# Side-chain changes in an antibody Fv against a Bradyrhizobium CdiI domain protein

The target is a CdiI immunity protein domain-containing protein from Bradyrhizobium.

Target sequence: MATPYGKIDFETEALKIYETDERERLFAGAYERFPGYQGAQMIDALDYIMDGFEQSFASKYTEGDWLAISEQLADHVHNGLT

Starting Fv, with heavy (HC) and light (LC) chains each numbered sequentially: VH: QVQLVQSGAEVKKPGSSVKVSCKASGGTFRKLAISWVRQAPGQGLEWMGWISPRFRFTNYAQKFQGRVIITADESSNTAYMELNSLKSEDTAVYYCAKLLKVKSDDGASISYVALDIWGQGTMVTVSS VL: DIVLTQTPLSLPVSLGDQASISCRSSQSSVDIFGDDLLHWYLQKPGQSPKLLIYKASNRASGVPDRFSGSGSGTDFTLKISRVEAEDLGVYFCSQEDNDLRATFGAGTKLELK

Co-folded model of the target and the binder:
């Protein structure tokens, strides 16, 4: 949902990206590559997932917008893997 | 090549707080992992904690738990270390350093290991 | 908590000597590939530490081949085959657990006799 300022609503946009079928593909891929990761070692798994979302979606946005979206998306990805 | 540039020296009174900055350049900040290490005059190195800027994961040494806050701001490529309730024993040079990430060609991340790039250090003096 | 014990704490040498520094850990720590998470740093006076060896035996970028690391499990050694003036300073070993929590040894001062 766009804000009244004419900009992308980054929280809403991040949720849209997170709720695509790309999520299931990326989480399954991370689990396959990094089985049994715990705590800080989960960073490799989380980076794999975020890199996948970036590869699939970042070109659809400006660099600044993608940075803002990815900050919100990272929260979803972190919560989803824990 | 990643470079880490820290904020300038500070003189503080006991009971106050200090916040040291560590600005990264020459890399992708969100993919770094930043560790903070201090060194009291004439003493060895003491690890304080680390942060993943992308996920804001932190992990603190037990000694500093409750007194240290490590944060990161992706928009400014800057990590911060804040140490509260300062004592004279906190007089030290404070370093930020990035963890080395070792990857294989088959796309598997190997792990974060060691501290390969260090900031120049920030002297914090706590005196009454 | 991991405890790292370095010996010796002071190592007087002449230029051209071989030097050997020991690091013993209270417990083993390995990554998911079985590689030891034990590292070596050099700190020269007035400078930041510089990574020399990571994961027991891997030389960091730009580190001369006269530096070598060895050992596994809990016992590790750093060797300098021919000490040069630029090698003088304090050497630290460090070990990380799987949460990337680090511990440093107390340091070994390499100094001229």
């Amino acid at each position: 949902m766009a804000t009244p300022y004419g900009k992308i609503d980054f929280e809403t946009e991040a949720l849209k990206i997170y709720e695509t079928d790309e999520r299931e593909r990326l989480f399954a891929g991370a689990y396959e590559r990094f089985p049994g990761y715990q705590g800080a070692q989960m960073i490799d798994a989380l980076d794999y997932i975020m890199d996948g979302f970036e590869q699939s979606f970042a070109s659809k946005y400006t660099e600044g917008d993608w940075l803002a979206i990815s900050e919100q998306l990272a929260d979803h990805v972190h919560n989803g893997l824990t | 090549q990643v470079q880490l540039v820290q904020s300038g020296a500070e003189v503080k009174k006991p009971g106050s707080s200090v916040k040291v900055s560590c600005k990264a350049s020459g890399g992708t900040f969100r993919k770094l992992a930043i560790s903070w290490v201090r060194q009291a005059p004439g003493q060895g190195l003491e690890w304080m904690g680390w942060i993943s800027p992308r996920f804001r994961f932190t992990n603190y040494a037990q000694k500093f738990q409750g007194r240290v806050i490590i944060t990161a701001d992706e928009s400014s490529n800057t990590a911060y270390m804040e140490l509260n309730s300062l004592k004279s024993e906190d007089t030290a040079v404070y370093y930020c350093a990035k963890l080395l990430k070792v990857k294989s060609d088959d796309g598997a991340s190997i792990s974060y290991v060691a501290l390969d790039i260090w900031g120049q250090g920030t002297m914090v003096t706590v005196s009454s | 908590d991991i405890v790292l014990t370095q010996t010796p704490l002071s190592l007087p040498v002449s230029l051209g000597d071989q030097a050997s520094i020991s690091c013993r850990s209270s417990q083993s720590s390995v990554d998911i590939f079985g590689d030891d998470l034990l590292h070596w740093y050099l700190q020269k006076p007035g400078q930041s530490p510089k990574l020399l060896i990571y994961k027991a035996s891997n030389r960091a970028s730009g580190v001369p081949d006269r530096f070598s690391g060895s050992g596994s499990g809990t016992d590790f050694t750093l060797k300098i085959s021919r000490v040069e003036a630029e090698d003088l300073g304090v050497y630290f070993c460090s070990q990380e657990d799987n949460d990337l929590r680090a511990t440093f040894g107390a340091g070994t001062k390499l100094e001229l006799k």

All structures and changes in binding described here are predictions, not measurements.

Step 1. HC Phe55Met and HC Phe57Leu remove aromatic rings from CDR-H2. HC Phe55 rests against target Leu46, Asp47, Met50 and Ala74, and HC Phe57 against Ile43 and His78 (residues without a chain label are the target's). Predicted affinity falls sharply, and the starting design remains the baseline. The variant cannot be placed reliably on the target, so lost packing is only a plausible cause.

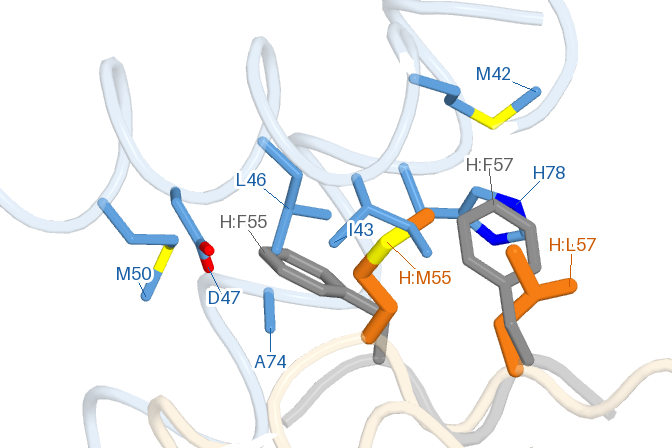
HC Phe55Met and HC Phe57Leu, with old side chains gray and new ones orange, beside target Ile43, Leu46, Met50 and His78 in blue. The close-ups each come from a single predicted structure, whose polar contacts are dashed; a bond that most other predictions lack is treated as absent in the text.

Step 2. HC Arg54Tyr, HC Phe55Trp and HC Ser109Arg come together. HC Arg54 forms salt bridges with Asp47, Asp51 and Glu54 and lies against Met50, while HC Ser109 has no stable contact. The variant ranks worse. The pose shifts, with the tyrosine on Met50 and Ala74 and the tryptophan spanning Ile43, Leu46, Met50, Ala74 and His78 while hydrogen bonding to Asp47. This packing probably cannot replace the arginine's charge pairing.

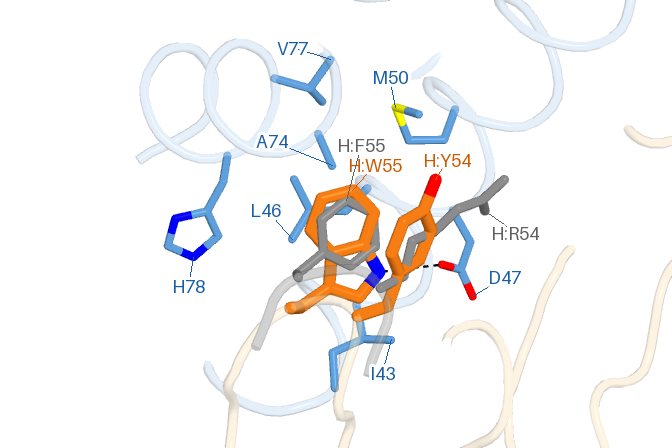
HC Phe55Trp and HC Arg54Tyr with target Ile43, Asp47, Met50, Ala74 and His78.

Step 3. HC Arg54His and HC Phe57Gly replace the salt-bridging arginine and the ring on Ile43 and His78, and HC Gly107Glu alters a residue without a steady partner. Predicted affinity is far lower, and no dependable pose emerges. Histidine is mostly uncharged and glycine has no side chain, so both charge pairing and packing may suffer.

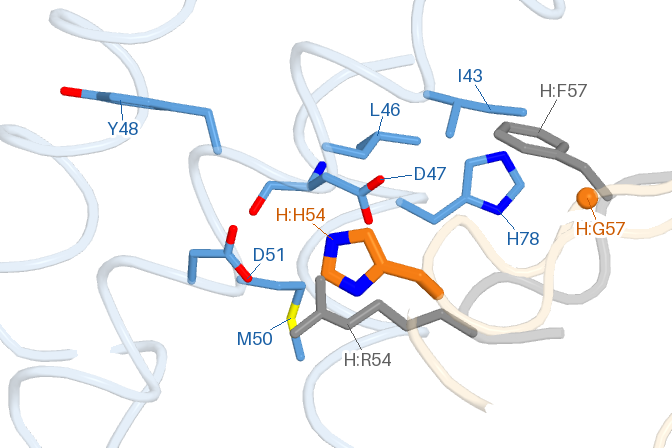
HC Arg54His and HC Phe57Gly, overlaid on the baseline pose, with target Ile43, Asp47, Asp51 and His78.

Step 4. HC Lys31Tyr replaces a lysine paired with Asp51, and HC Lys101Ser one that grazes Asp44 and Asp47. The pair is computed to be strongly unfavorable. The pose is too uncertain to assign contacts, but removing positive charge opposite an acidic helix is a likely cause.

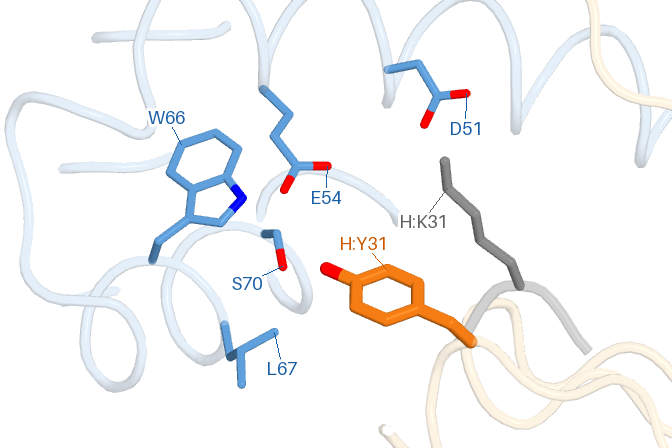
HC Lys31Tyr with target Asp51, Glu54 and Leu67.

Step 5. HC Phe57Leu returns, with HC Ile110Tyr and LC Phe33Tyr. HC Phe57 contacts Ile43 and His78, HC Ile110 brushes Asp44, and LC Phe33 has no stable contact. Predicted affinity rises, and this variant becomes the baseline. The leucine keeps His78, HC Tyr110 lightly contacts Phe34, Asp44 and Asp51, and LC Tyr33 just reaches Arg33 and Phe34. The gain may be indirect, since HC Ser111 and the HC Tyr112 backbone now hydrogen bond to Asp44 and HC Lys31 pairs with Glu54. Tolerance of leucine here suggests that HC Phe55Met is the costlier change in step 1.

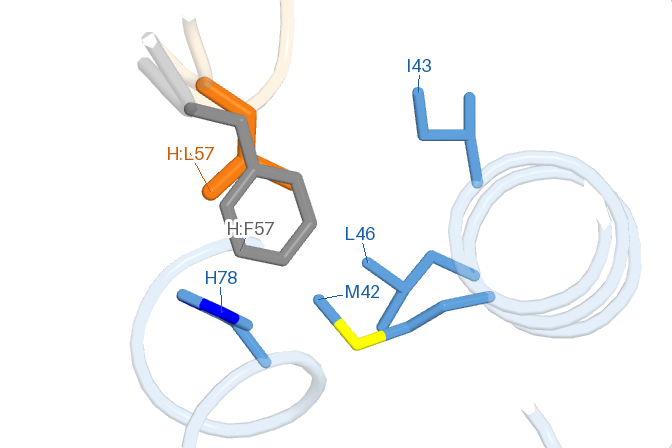
HC Phe57Leu with target Ile43, Leu46 and His78.

Step 6. HC Ser109Asn and LC Ile32Val alter residues that now lie against Phe34, the isoleucine also meeting Gln41. Predicted affinity is lower. The asparagine only skims Arg33 and Phe34, and the valine Gly36 and Gln41. Looser packing may contribute, as may loss of the Asp44 hydrogen bonds gained in step 5.

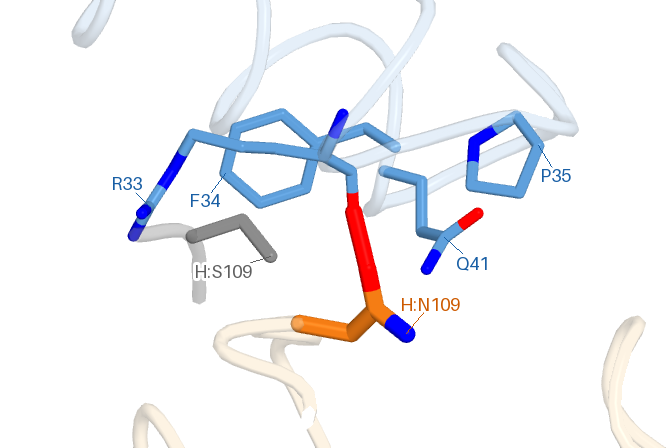
HC Ser109Asn with target Arg33, Phe34 and Gln41, the baseline overlaid on the new pose.

Step 7. HC Ala108Ile, at a residue grazing Arg33 and Tyr48, accompanies HC Ser109Asn beside Phe34. The design ranks worse. The isoleucine finds no steady partner, while the asparagine contacts Phe34 and hydrogen bonds to the Arg33 backbone. That bond apparently does not offset losses elsewhere, namely the same Asp44 hydrogen bonds and the bridge from HC Lys31 to Glu54.

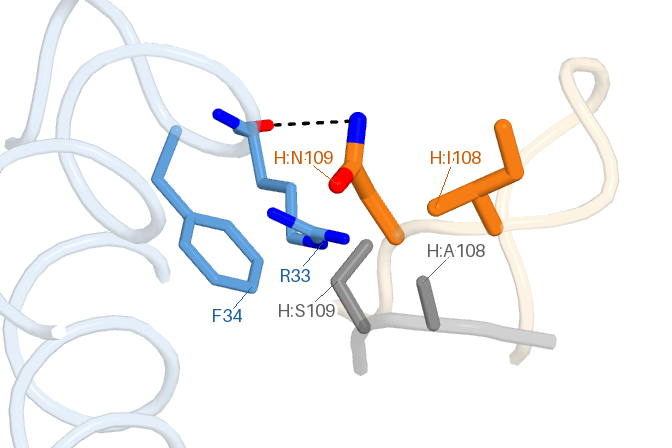
HC Ser109Asn and HC Ala108Ile with target Arg33 and Phe34, the baseline overlaid on the new pose.

Step 8. HC Ser109Asp is paired with HC Tyr112Lys. The serine touches Phe34, and the tyrosine lies on Ile43 and hydrogen bonds to Asp47 and, through its backbone, Asp44. Predicted affinity is essentially unchanged, and the baseline stays. The lysine forms salt bridges with Asp44 and Asp47, and HC Tyr110 settles on Phe34. These gains may balance the lost tyrosine contacts, the disengaged aspartate and the broken bond from HC Ser111 to Asp44.

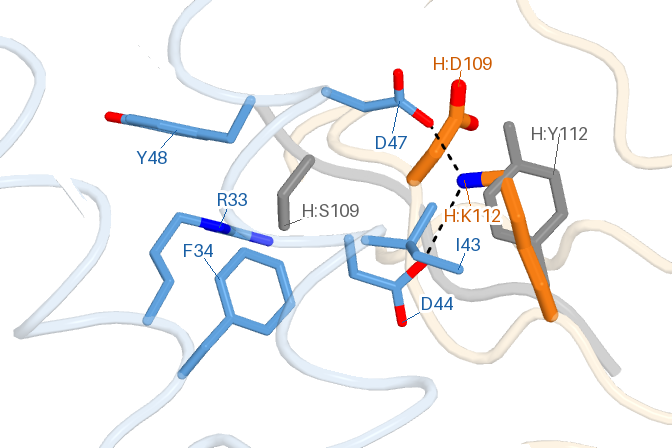
HC Tyr112Lys and HC Ser109Asp with target Phe34, Ile43, Asp44 and Asp47.

Step 9. HC Ala108Gly, HC Ser109Asp and HC Ser111Phe replace residues that respectively graze Arg33 and Tyr48, contact Phe34 and hydrogen bond to Asp44. The combination is computed to be unfavorable. The glycine has no stable contact, although the aspartate pairs with Arg33 and keeps Phe34. The new ring presses on Asp44, probably a poor exchange for a hydroxyl beside a carboxylate, and HC Leu57 leaves His78.

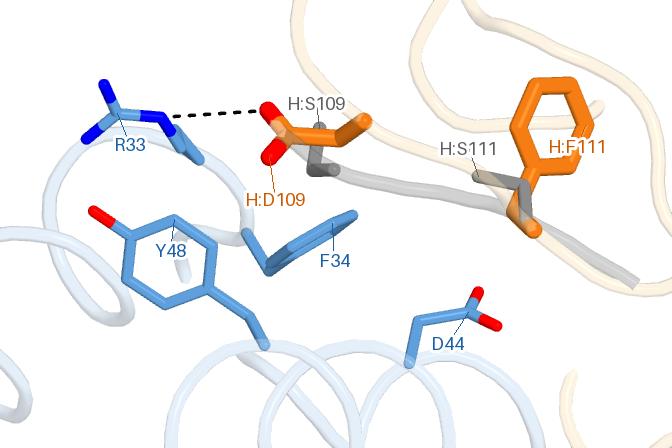
HC Ser109Asp and HC Ser111Phe with target Arg33, Phe34 and Asp44.

Step 10. HC Ala108Ile, HC Ser109Asn and LC Ile32Val jointly alter the residues facing Arg33, Phe34 and Gln41. Predicted affinity falls. The isoleucine brushes Arg33, the asparagine lies against Arg33 and Phe34 and bonds to the Arg33 backbone, and the valine retains only Gln41. The Asp44 hydrogen bonds again disappear, which may outweigh the local gains.

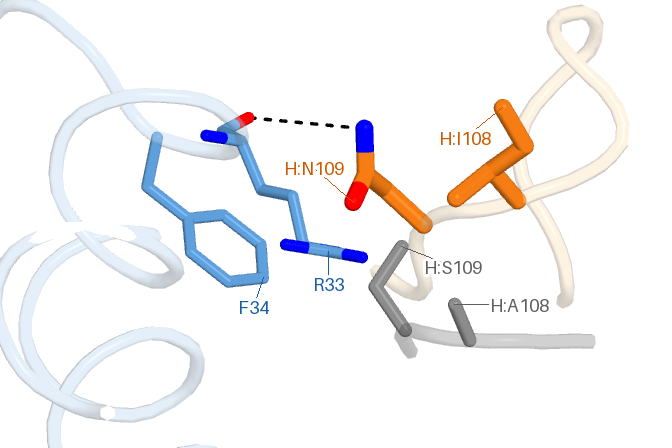
HC Ser109Asn and HC Ala108Ile with target Arg33 and Phe34, the baseline overlaid on the new pose.

Step 11. HC Ala108Ile and HC Ser109Asn, beside Arg33 and Phe34, now come with LC Glu96Asp, at a site lacking steady contact. This variant also ranks worse. The aspartate stays unengaged, the isoleucine skims Arg33, and the asparagine meets Arg33 and Phe34. Loss of the Asp44 bonds from HC Ser111 and the HC Tyr112 backbone is once more a possible cause.

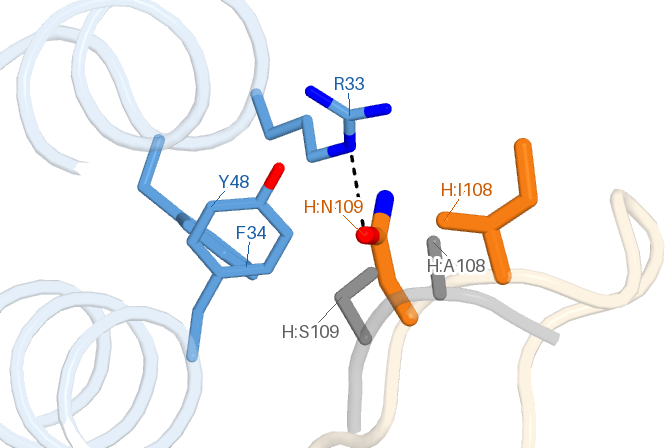
HC Ser109Asn and HC Ala108Ile with target Arg33, Phe34 and Tyr48.

Step 12. HC Ser104Asp, HC Asp106Ser and HC Ala108Ile all fall in CDR-H3. HC Ser104 has no stable contact, HC Asp106 forms a salt bridge with Arg33, and HC Ala108 grazes Arg33 and Tyr48. Predicted affinity is lower. Only the isoleucine engages the target, at Arg33, and HC Ser111 loses its bond to Asp44. The contacts do not single out a responsible change.

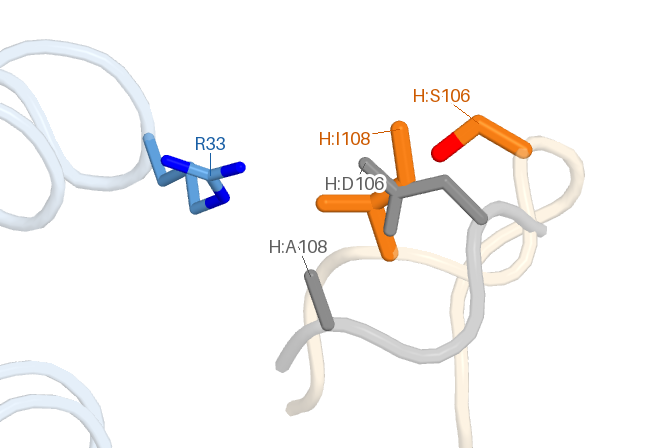
HC Ala108Ile and HC Asp106Ser with target Arg33, the baseline overlaid on the new pose.

Step 13. HC Ala33Ile enlarges a CDR-H1 residue with no steady partner, and HC Asp106Ser replaces the aspartate paired with target Arg33. Predicted affinity is higher, and both changes enter the baseline. The isoleucine just reaches Ile43, while the Arg33 salt bridge and the HC Ser111 bond to Asp44 are lost, so neither appears essential. Added hydrophobic bulk near Ile43 may help, though it is not tested alone.

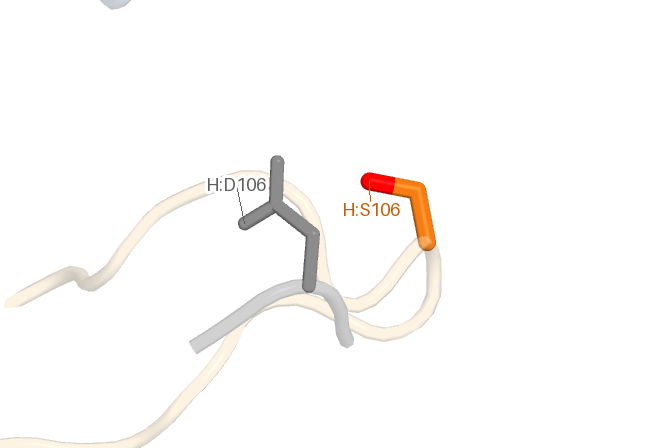
HC Asp106Ser, the baseline overlaid on the new pose, with no target residue near enough to draw.

Step 14. HC Leu99Ile and HC Ala108Ile alter residues that lack stable target contacts in this baseline. The pair is computed to be favorable and is carried forward. HC Ile99 remains unengaged and HC Ile108 only brushes Arg33, but HC Tyr112 moves from Ile43 to lie against Asp44 and hydrogen bond to it. A subtle reshaping of CDR-H3 may be responsible, since HC Ala108Ile also occurs in lower-ranking variants.

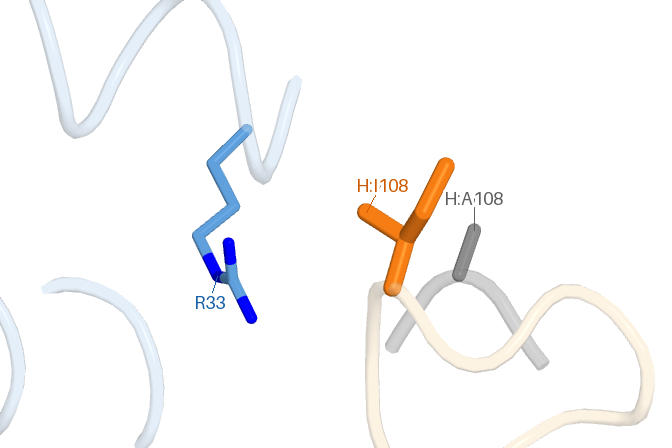
HC Ala108Ile with target Arg33.

Step 15. HC Pro53Ile replaces a CDR-H2 proline without steady contact, and HC Ser109Asn the serine on Phe34. Predicted affinity falls. The isoleucine gains no partner, and the asparagine keeps Phe34 and bonds to the Arg33 backbone. These contacts do not explain the decline.

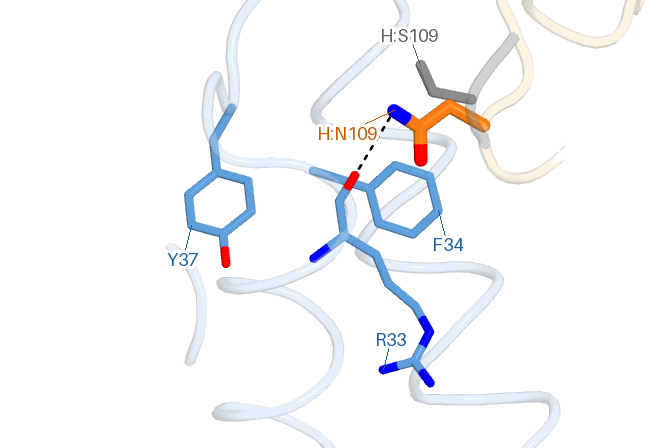
HC Ser109Asn with target Arg33, Phe34 and Tyr37.

Step 16. HC Arg54Lys exchanges the arginine on Asp47, Met50, Asp51 and Glu54 for another cation, and LC Asp99Tyr replaces a residue grazing Gly39. The variant ranks far worse. The tyrosine rests on Gly39, and the lysine keeps Asp47 and Asp51 but loses Glu54 and Met50. Nearby, HC Arg30 loses Glu54, HC Lys31 loses Asp51 and HC Phe55 leaves Ala74. Arginine's reach and broad guanidinium group probably organize this region in a way that charge alone cannot.

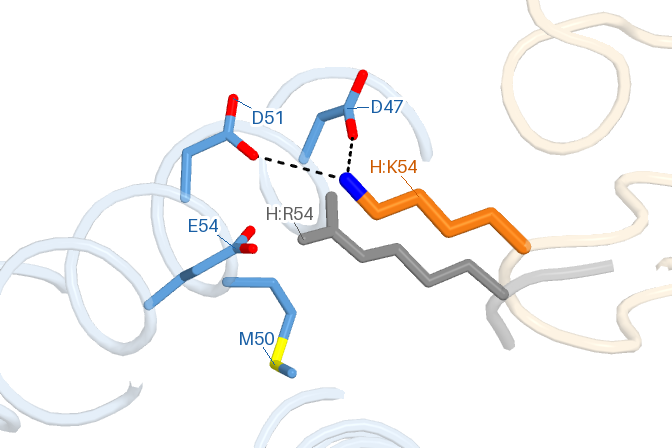
HC Arg54Lys with target Asp47, Met50, Asp51 and Glu54.

The best design is that of step 14, with a confidently modelled interface and far higher predicted affinity than the start. It carries HC Ala33Ile, HC Phe57Leu, HC Leu99Ile, HC Asp106Ser, HC Ala108Ile, HC Ile110Tyr and LC Phe33Tyr.

Final sequence: VH: QVQLVQSGAEVKKPGSSVKVSCKASGGTFRKLIISWVRQAPGQGLEWMGWISPRFRLTNYAQKFQGRVIITADESSNTAYMELNSLKSEDTAVYYCAKILKVKSDSGISYSYVALDIWGQGTMVTVSS VL: DIVLTQTPLSLPVSLGDQASISCRSSQSSVDIYGDDLLHWYLQKPGQSPKLLIYKASNRASGVPDRFSGSGSGTDFTLKISRVEAEDLGVYFCSQEDNDLRATFGAGTKLELK

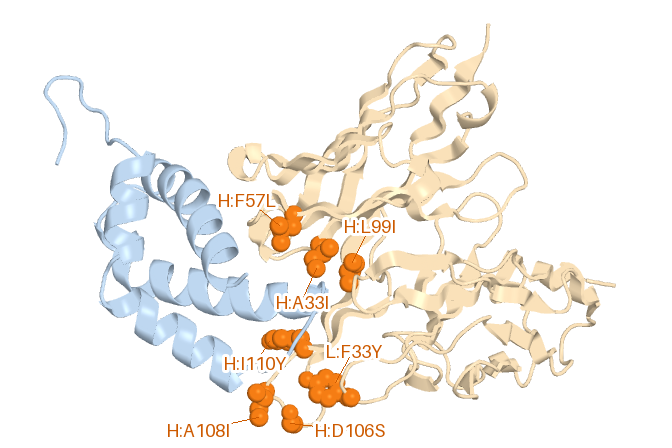
The final complex, with the target pale blue, the binder pale orange and side chains that differ from the start as orange spheres.

The predictions favor a binder that meets this target's acidic helices with positive side chains. Arginine at HC 54 is central, pairing with Asp47, Asp51 and Glu54, supported by HC Arg30 on Glu54, HC Lys31 on Asp51, HC Arg56 on Asp75 and HC Lys101 on Asp44. The adjoining nonpolar surface suits phenylalanine at HC 55 against Leu46, Met50 and Ala74, with HC Trp50 and HC Ile33 on Ile43, HC Leu57 on His78 and LC Leu100 on Ala40. In CDR-H3, the models favor a small serine at HC 109 beside Phe34 and a hydrogen bond donor such as tyrosine at HC 112 for Asp44.

Because every step combines changes, individual effects remain inferences. With that limit, the predictions argue against replacing HC Arg54 (even with lysine) or HC Phe55, stripping the interface lysines, placing asparagine at HC 109, or crowding Asp44 with phenylalanine at HC 111.